How can a small helical protein grip a surface that is mostly charged and polar? This site on 4-hydroxyphenylpyruvate dioxygenase mixes acidic loops and strands with lysine-bearing helices and a few nonpolar side chains. Any polar group that a binder covers gives up water and needs a partner in return.

Target sequence: MNITNIDHIGIAVINLEKSIKFYEEVLGLKCCKIEEVKDQKARTAFFQIGESKIELLESTDEDGPIGKFIAKRGEGIHHIALKSRNLEESLAELKSKSVKLIDESPRKGADGMDIAFIHPKSANGVLIEMCN

Starting binder, which faces the site with helices 1 and 3: SARARREQLASDLFRFMRQLARYGRQGDVRNAEVYRRKSRGVLSEQAAMVAASPTGTPRQARSIRVKRLIVKRMFQNALENR

Predicted structure:
Amino acid sequence: MNITNIDHIGIAVINLEKSIKFYEEVLGLKCCKIEEVKDQKARTAFFQIGESKIELLESTDEDGPIGKFIAKRGEGIHHIALKSRNLEESLAELKSKSVKLIDESPRKGADGMDIAFIHPKSANGVLIEMCN
Amino acid sequence: SARARREQLASDLFRFMRQLARYGRQGDVRNAEVYRRKSRGVLSEQAAMVAASPTGTPRQARSIRVKRLIVKRMFQNALENR
């Protein structure tokens, strides 16, 4: 299991512009870009912090994953993404340990990165993304 | 000012939707209804401001419509959990 760092933390927010203002004006961080990620049905603002990013996620569709999350839980951390040096090997090891996966093989995420989700039941109710 | 009003509406919506989500999880339909109405009121005023603004955009209007649907889902959650 070759996890090297937290790649990003995804945070579900109701109002992207209001949340960007907090991160920029109160926390003193700089928004690197804003992108609509169609596959996740979210408008996303990115804040680079060392090797890790904060990703603020505003839903563009109430039936998308962010809309559903907010409806049930409100705003908050949606997922934590862990960078792996070799995603295929990491997934094989997780399977051999009987970890419940949402994605049993990698799929494409933002910017063509390979990702796979671990089921929250395996991780204290936290949605874990493995990425490369 | 218009800027100050937009900021107040955003703050109110945040507070009201947070309470609506909380009461939805608890199945507290009576309180969820209160915050559903408050949230819808703010969203209606935001929609009117976007429609009246020379710089209003279709993206802003879509964002408000999505939030209306999320508010509806939050209230449905209260009904399911009662």

All structures and shifts in binding here come from computation, not experiment. Each round makes one change to the working design, the best binder so far.

Round 1. What does L13Y do in binder helix 1?

Result: The variant ranks far lower. L13 only grazes target I14, and with tyrosine no reliable complex is modelled. So slight a contact does not explain the loss, though the larger ring may disturb the binder's own packing.

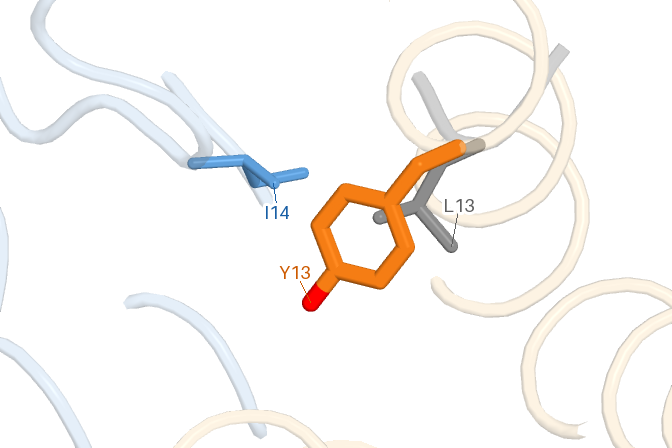
L13Y beside target I14, with the old side chain gray, the new one orange and target residues blue. These views use one predicted model apiece and draw its polar contacts as dashes; the text follows the consensus of the predictions, so the two can differ.

Round 2. How does M74F fare in binder helix 3?

Result: Predicted affinity falls sharply. M74 rests against target I70 and A71, whereas the variant cannot be placed with confidence. A rigid ring may not fit where a flexible chain does.

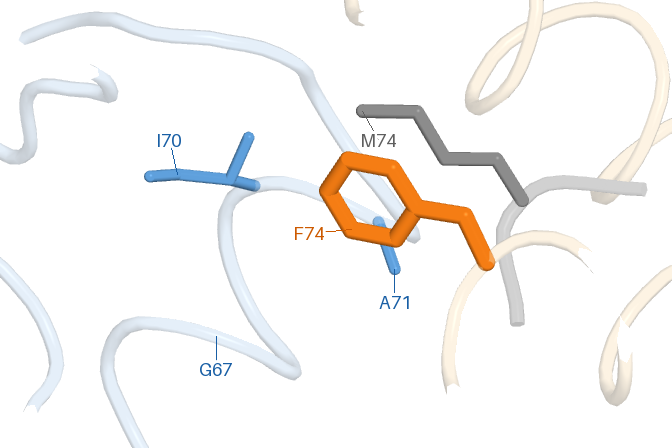
M74F with target G67, I70 and A71.

Round 3. What follows from R73Y, one position earlier?

Result: The binder is predicted to bind more weakly. R73 forms a salt bridge with target D63 and lies against target K68 and A71. The variant's placement is uncertain, but losing the charge pair is a plausible cost.

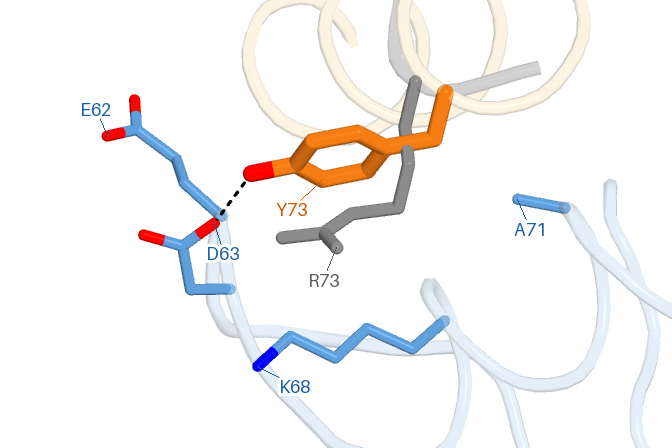
R73Y with target E62, D63, K68 and A71.

Round 4. What happens with R62P in helix 3?

Result: It ranks much lower. R62 pairs with target E36, and the variant has no dependable binding geometry. Proline removes the charge and, probably more importantly, a backbone hydrogen bond donor that supports the helix.

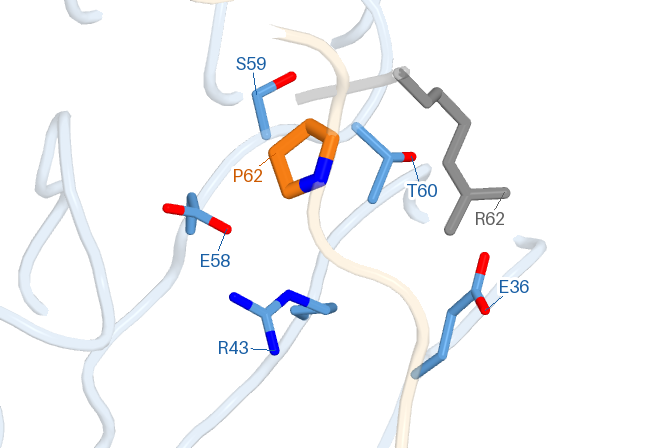
R62P with target E36, R43, E58, S59 and T60.

Round 5. How does R18N in helix 1 compare?

Result: Predicted affinity rises sharply. R18 has no lasting target partner, while N18 hydrogen-bonds to the backbone of target E75. The short amide seems well sized for this loop, and the gain comes although binder R62 loses its salt bridge to target E36. R18N joins the working design.

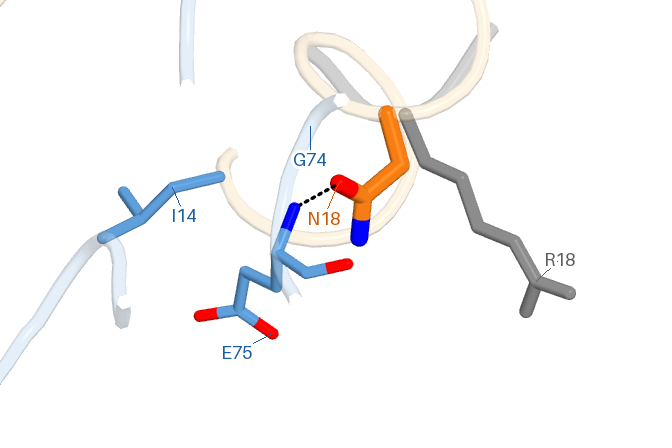
R18N with target I14, G74 and E75.

Round 6. What is the effect of L69K in helix 3?

Result: The rank is about the same, so leucine stays. Lysine keeps leucine's packing against target E62 and adds a salt bridge to it. That gain may be offset elsewhere, as binder R25 and N77 lose hydrogen bonds to the target backbone at K72 and A71, respectively.

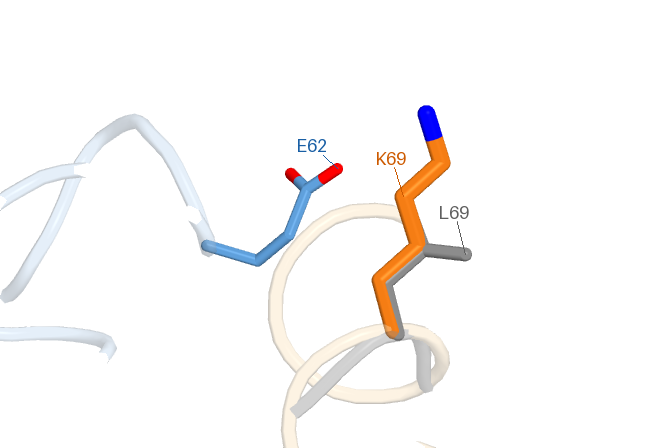
L69K beside target E62.

Round 7. What does I70M do in the same binder helix?

Result: The variant is predicted to bind far more weakly. Binder I70 nestles against target E62, G67 and A71, and methionine leaves the complex uncertain. Both are nonpolar, so isoleucine's compact, branched shape probably matters.

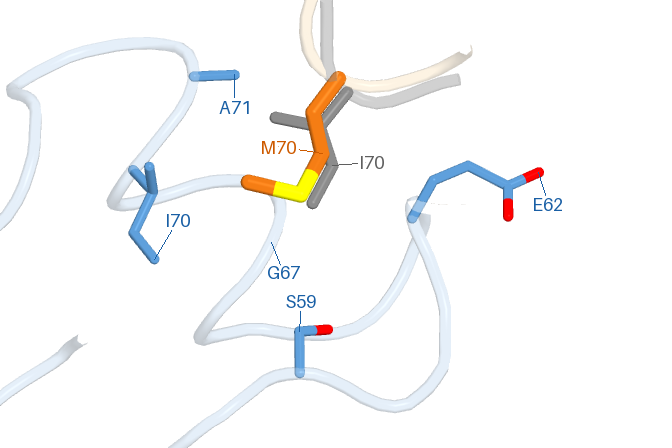
Binder change I70M with target S59, E62, G67, I70 and A71.

Round 8. How does V66Y fare, one turn earlier?

Result: It ranks far lower. V66 lies against target loop residues T60 and D61, and no trustworthy arrangement emerges with tyrosine. The loop may leave too little room for a ring.

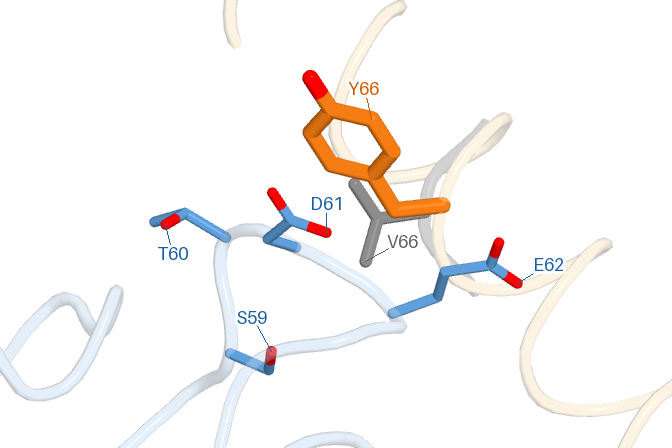
V66Y with target S59, T60, D61 and E62.

Round 9. What comes of reversing a charge in helix 1 with R15E?

Result: Predicted affinity is essentially unchanged, and R15 stays. Neither side chain holds a contact with the target, which probably explains why either charge is tolerated.

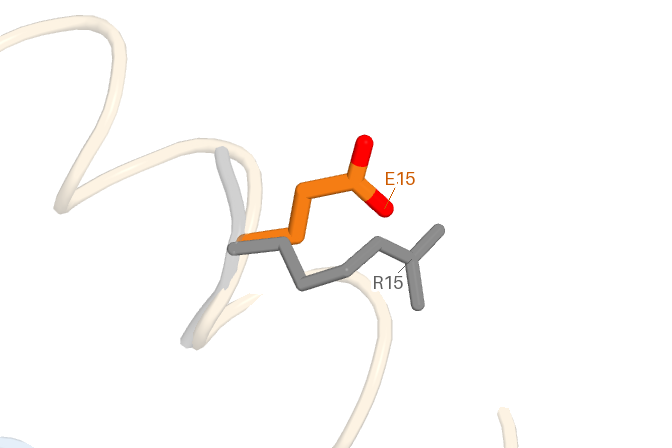
R15E, with no target residue near enough to draw.

Round 10. What happens with R59N in helix 3?

Result: The variant ranks about level and is not kept. R59 pairs with target E17 but also presses against the like-charged target R43. Asparagine gives up both contacts, while binder R62 regains target E36 and touches target T60. These effects may roughly cancel.

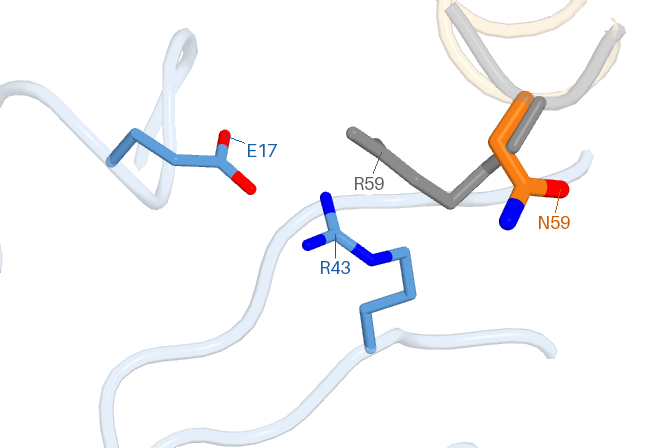
R59N with target E17 and R43.

Round 11. How does F14K in helix 1 compare?

Result: Predicted affinity falls steeply. F14 leans on target E75, and the lysine variant finds no convincing placement despite that nearby acid. With target I14 also close, the position may need a nonpolar side chain.

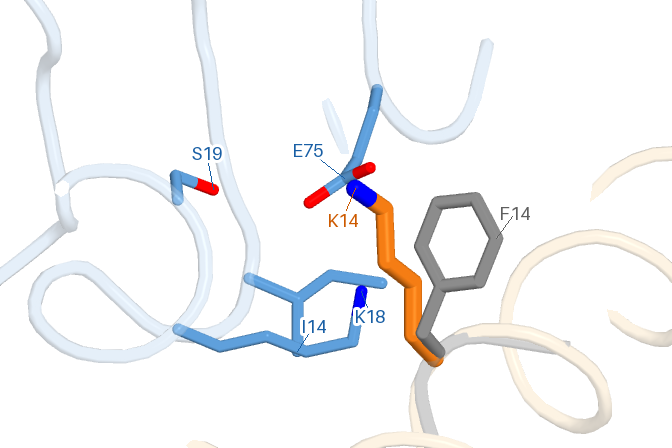
F14K overlaid on the earlier design's pose, with target I14, K18, S19 and E75.

Round 12. What follows from L69P in helix 3?

Result: The design ranks much lower. L69 contacts target E62, but with proline the binding mode is unresolved. Since lysine is tolerated here, a distorted helix is a likelier cause than the missing leucine.

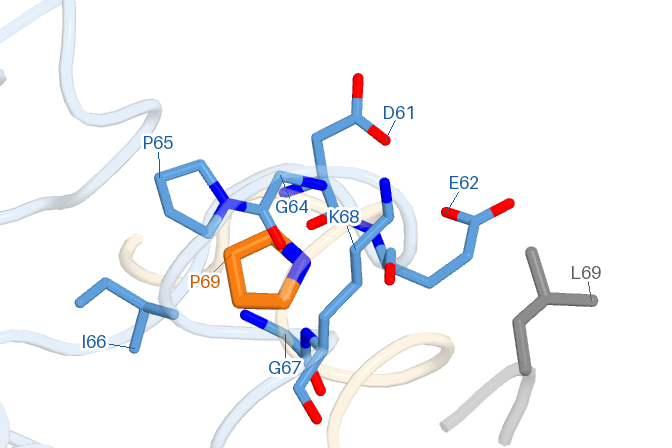
L69P overlaid on the earlier design's pose, with target residues including D61, E62 and G67.

Round 13. What does R59Q do in helix 3?

Result: The binder is predicted to bind much more weakly. R59 contacts target E17 and R43, while the glutamine variant cannot be positioned reliably. Asparagine, just one carbon shorter, sheds those contacts at no evident cost, so they do not explain this outcome.

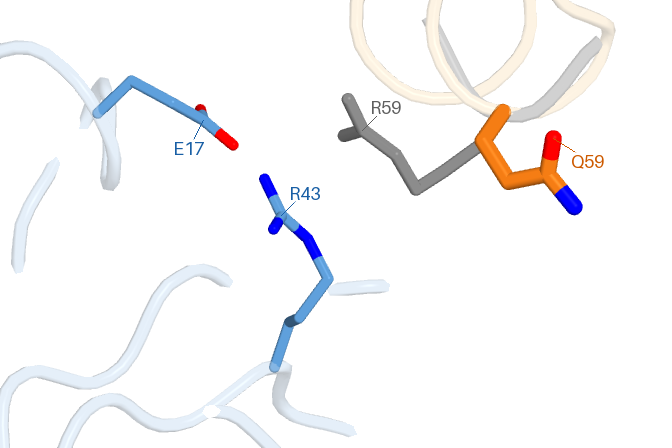
R59Q overlaid on the earlier design's pose, with target E17 and R43.

Round 14. What is the effect of M74I in helix 3?

Result: It ranks far lower. Methionine reaches target I70 and A71, but isoleucine reaches only A71, and binder I70 loses its own contact with that alanine. New packing of binder R25 on target R73 and a salt bridge from binder K67 to target E58 do not compensate. Reach appears to matter here.

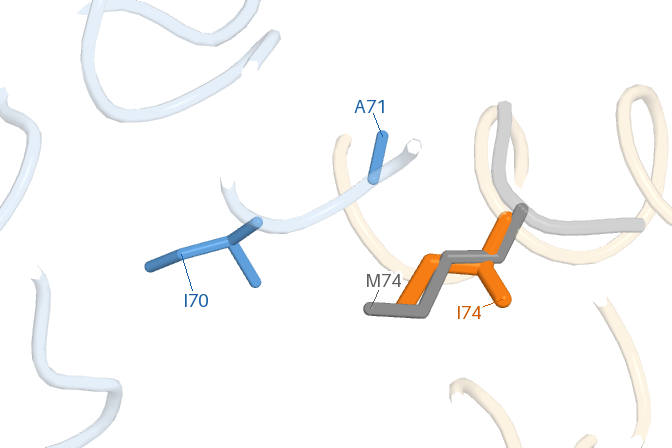
M74I with target I70 and A71.

Round 15. How does L79K fare, late in helix 3?

Result: Predicted affinity holds about steady, and L79 stays. Neither residue engages the target consistently. Binder R25 loses its hydrogen bond to the backbone of target K72, apparently at little cost.

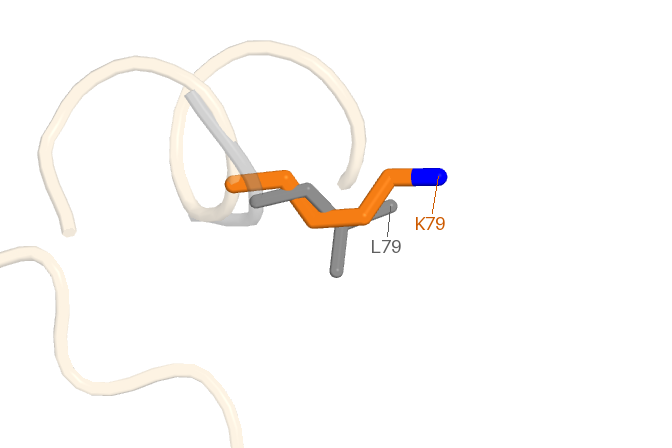
L79K, with no target residue close enough to show.

Round 16. What happens with M74V in helix 3?

Result: Predicted affinity falls by a wide margin. Valine keeps methionine's contact with target A71 but misses target I70. Elsewhere, binder N18, R25 and K67 gain contacts, while binder R25 and S63 lose hydrogen bonds. Together with phenylalanine and isoleucine, this suggests that the position needs a long, flexible, unbranched chain.

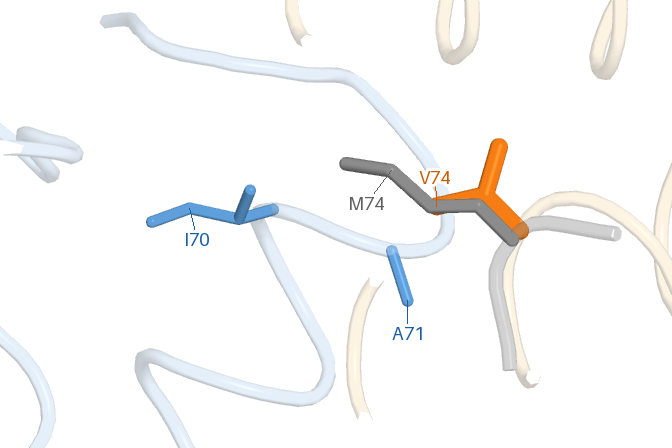
M74V with target I70 and A71.

Round 17. What does R73Y do now that the binder carries N18?

Result: The variant ranks far lower. Tyrosine still touches target A71, but the salt bridge to target D63 becomes a hydrogen bond. Binder R62 and V66 gain contacts, whereas binder E7 loses its salt bridge to target K21 and N18 its bond to the target E75 backbone. The weaker pairing, perhaps with a shift of helix 1, may account for the drop.

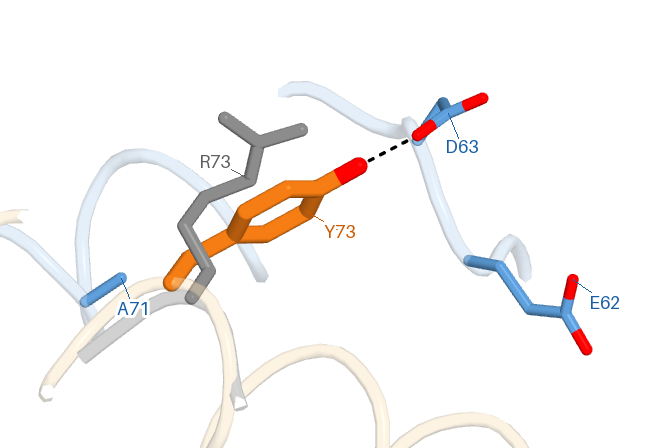
R73Y with target E62, D63 and A71.

Round 18. How does F14V in helix 1 compare?

Result: The binder is predicted to bind far more tightly. Where phenylalanine lies on target E75, valine settles against target I14, and binder N18 gains packing and a further hydrogen bond with target E75. Valine plausibly makes room for N18 while, unlike lysine, keeping the position nonpolar. F14V joins the working design.

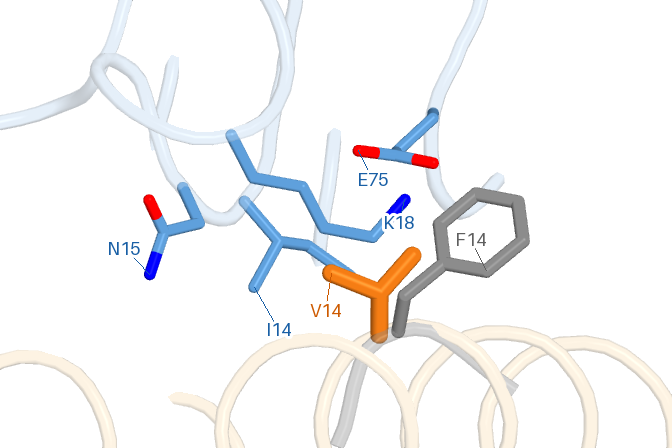
F14V with target I14, N15, K18 and E75.

The best design overall is R18N+F14V, which ranks far higher than the start and has a confidently modelled interface.

Final sequence: SARARREQLASDLVRFMNQLARYGRQGDVRNAEVYRRKSRGVLSEQAAMVAASPTGTPRQARSIRVKRLIVKRMFQNALENR

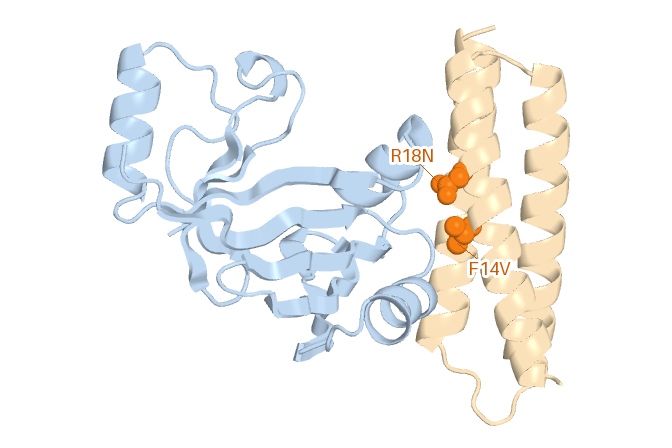
The whole final complex, with the target pale blue, the binder pale orange and the changed side chains V14 and N18 as orange spheres.

For this target, the predictions favor closely fitted nonpolar contacts surrounded by polar partners. On binder helix 1, that means a small nonpolar V14 joining M17 against target I14, and a short amide, N18, bonding to target E75. On helix 3, it means compact V66 against the target's acidic loop, branched I70 and flexible M74 over target I70 and A71, and positively charged R73 paired with target D63. Binder R25, K67 and N77 add hydrogen bonds to the target backbone.

Binder positions 15 and 79 tolerate the charged replacements tried, as does 69, where an extra salt bridge brings no net predicted gain. Position 59 accepts asparagine but not glutamine, so it calls for caution. The predictions disfavor proline in helix 3, aromatic rings at 13, 66, 73 and 74, lysine at 14, methionine at 70, and shorter branched side chains at 74.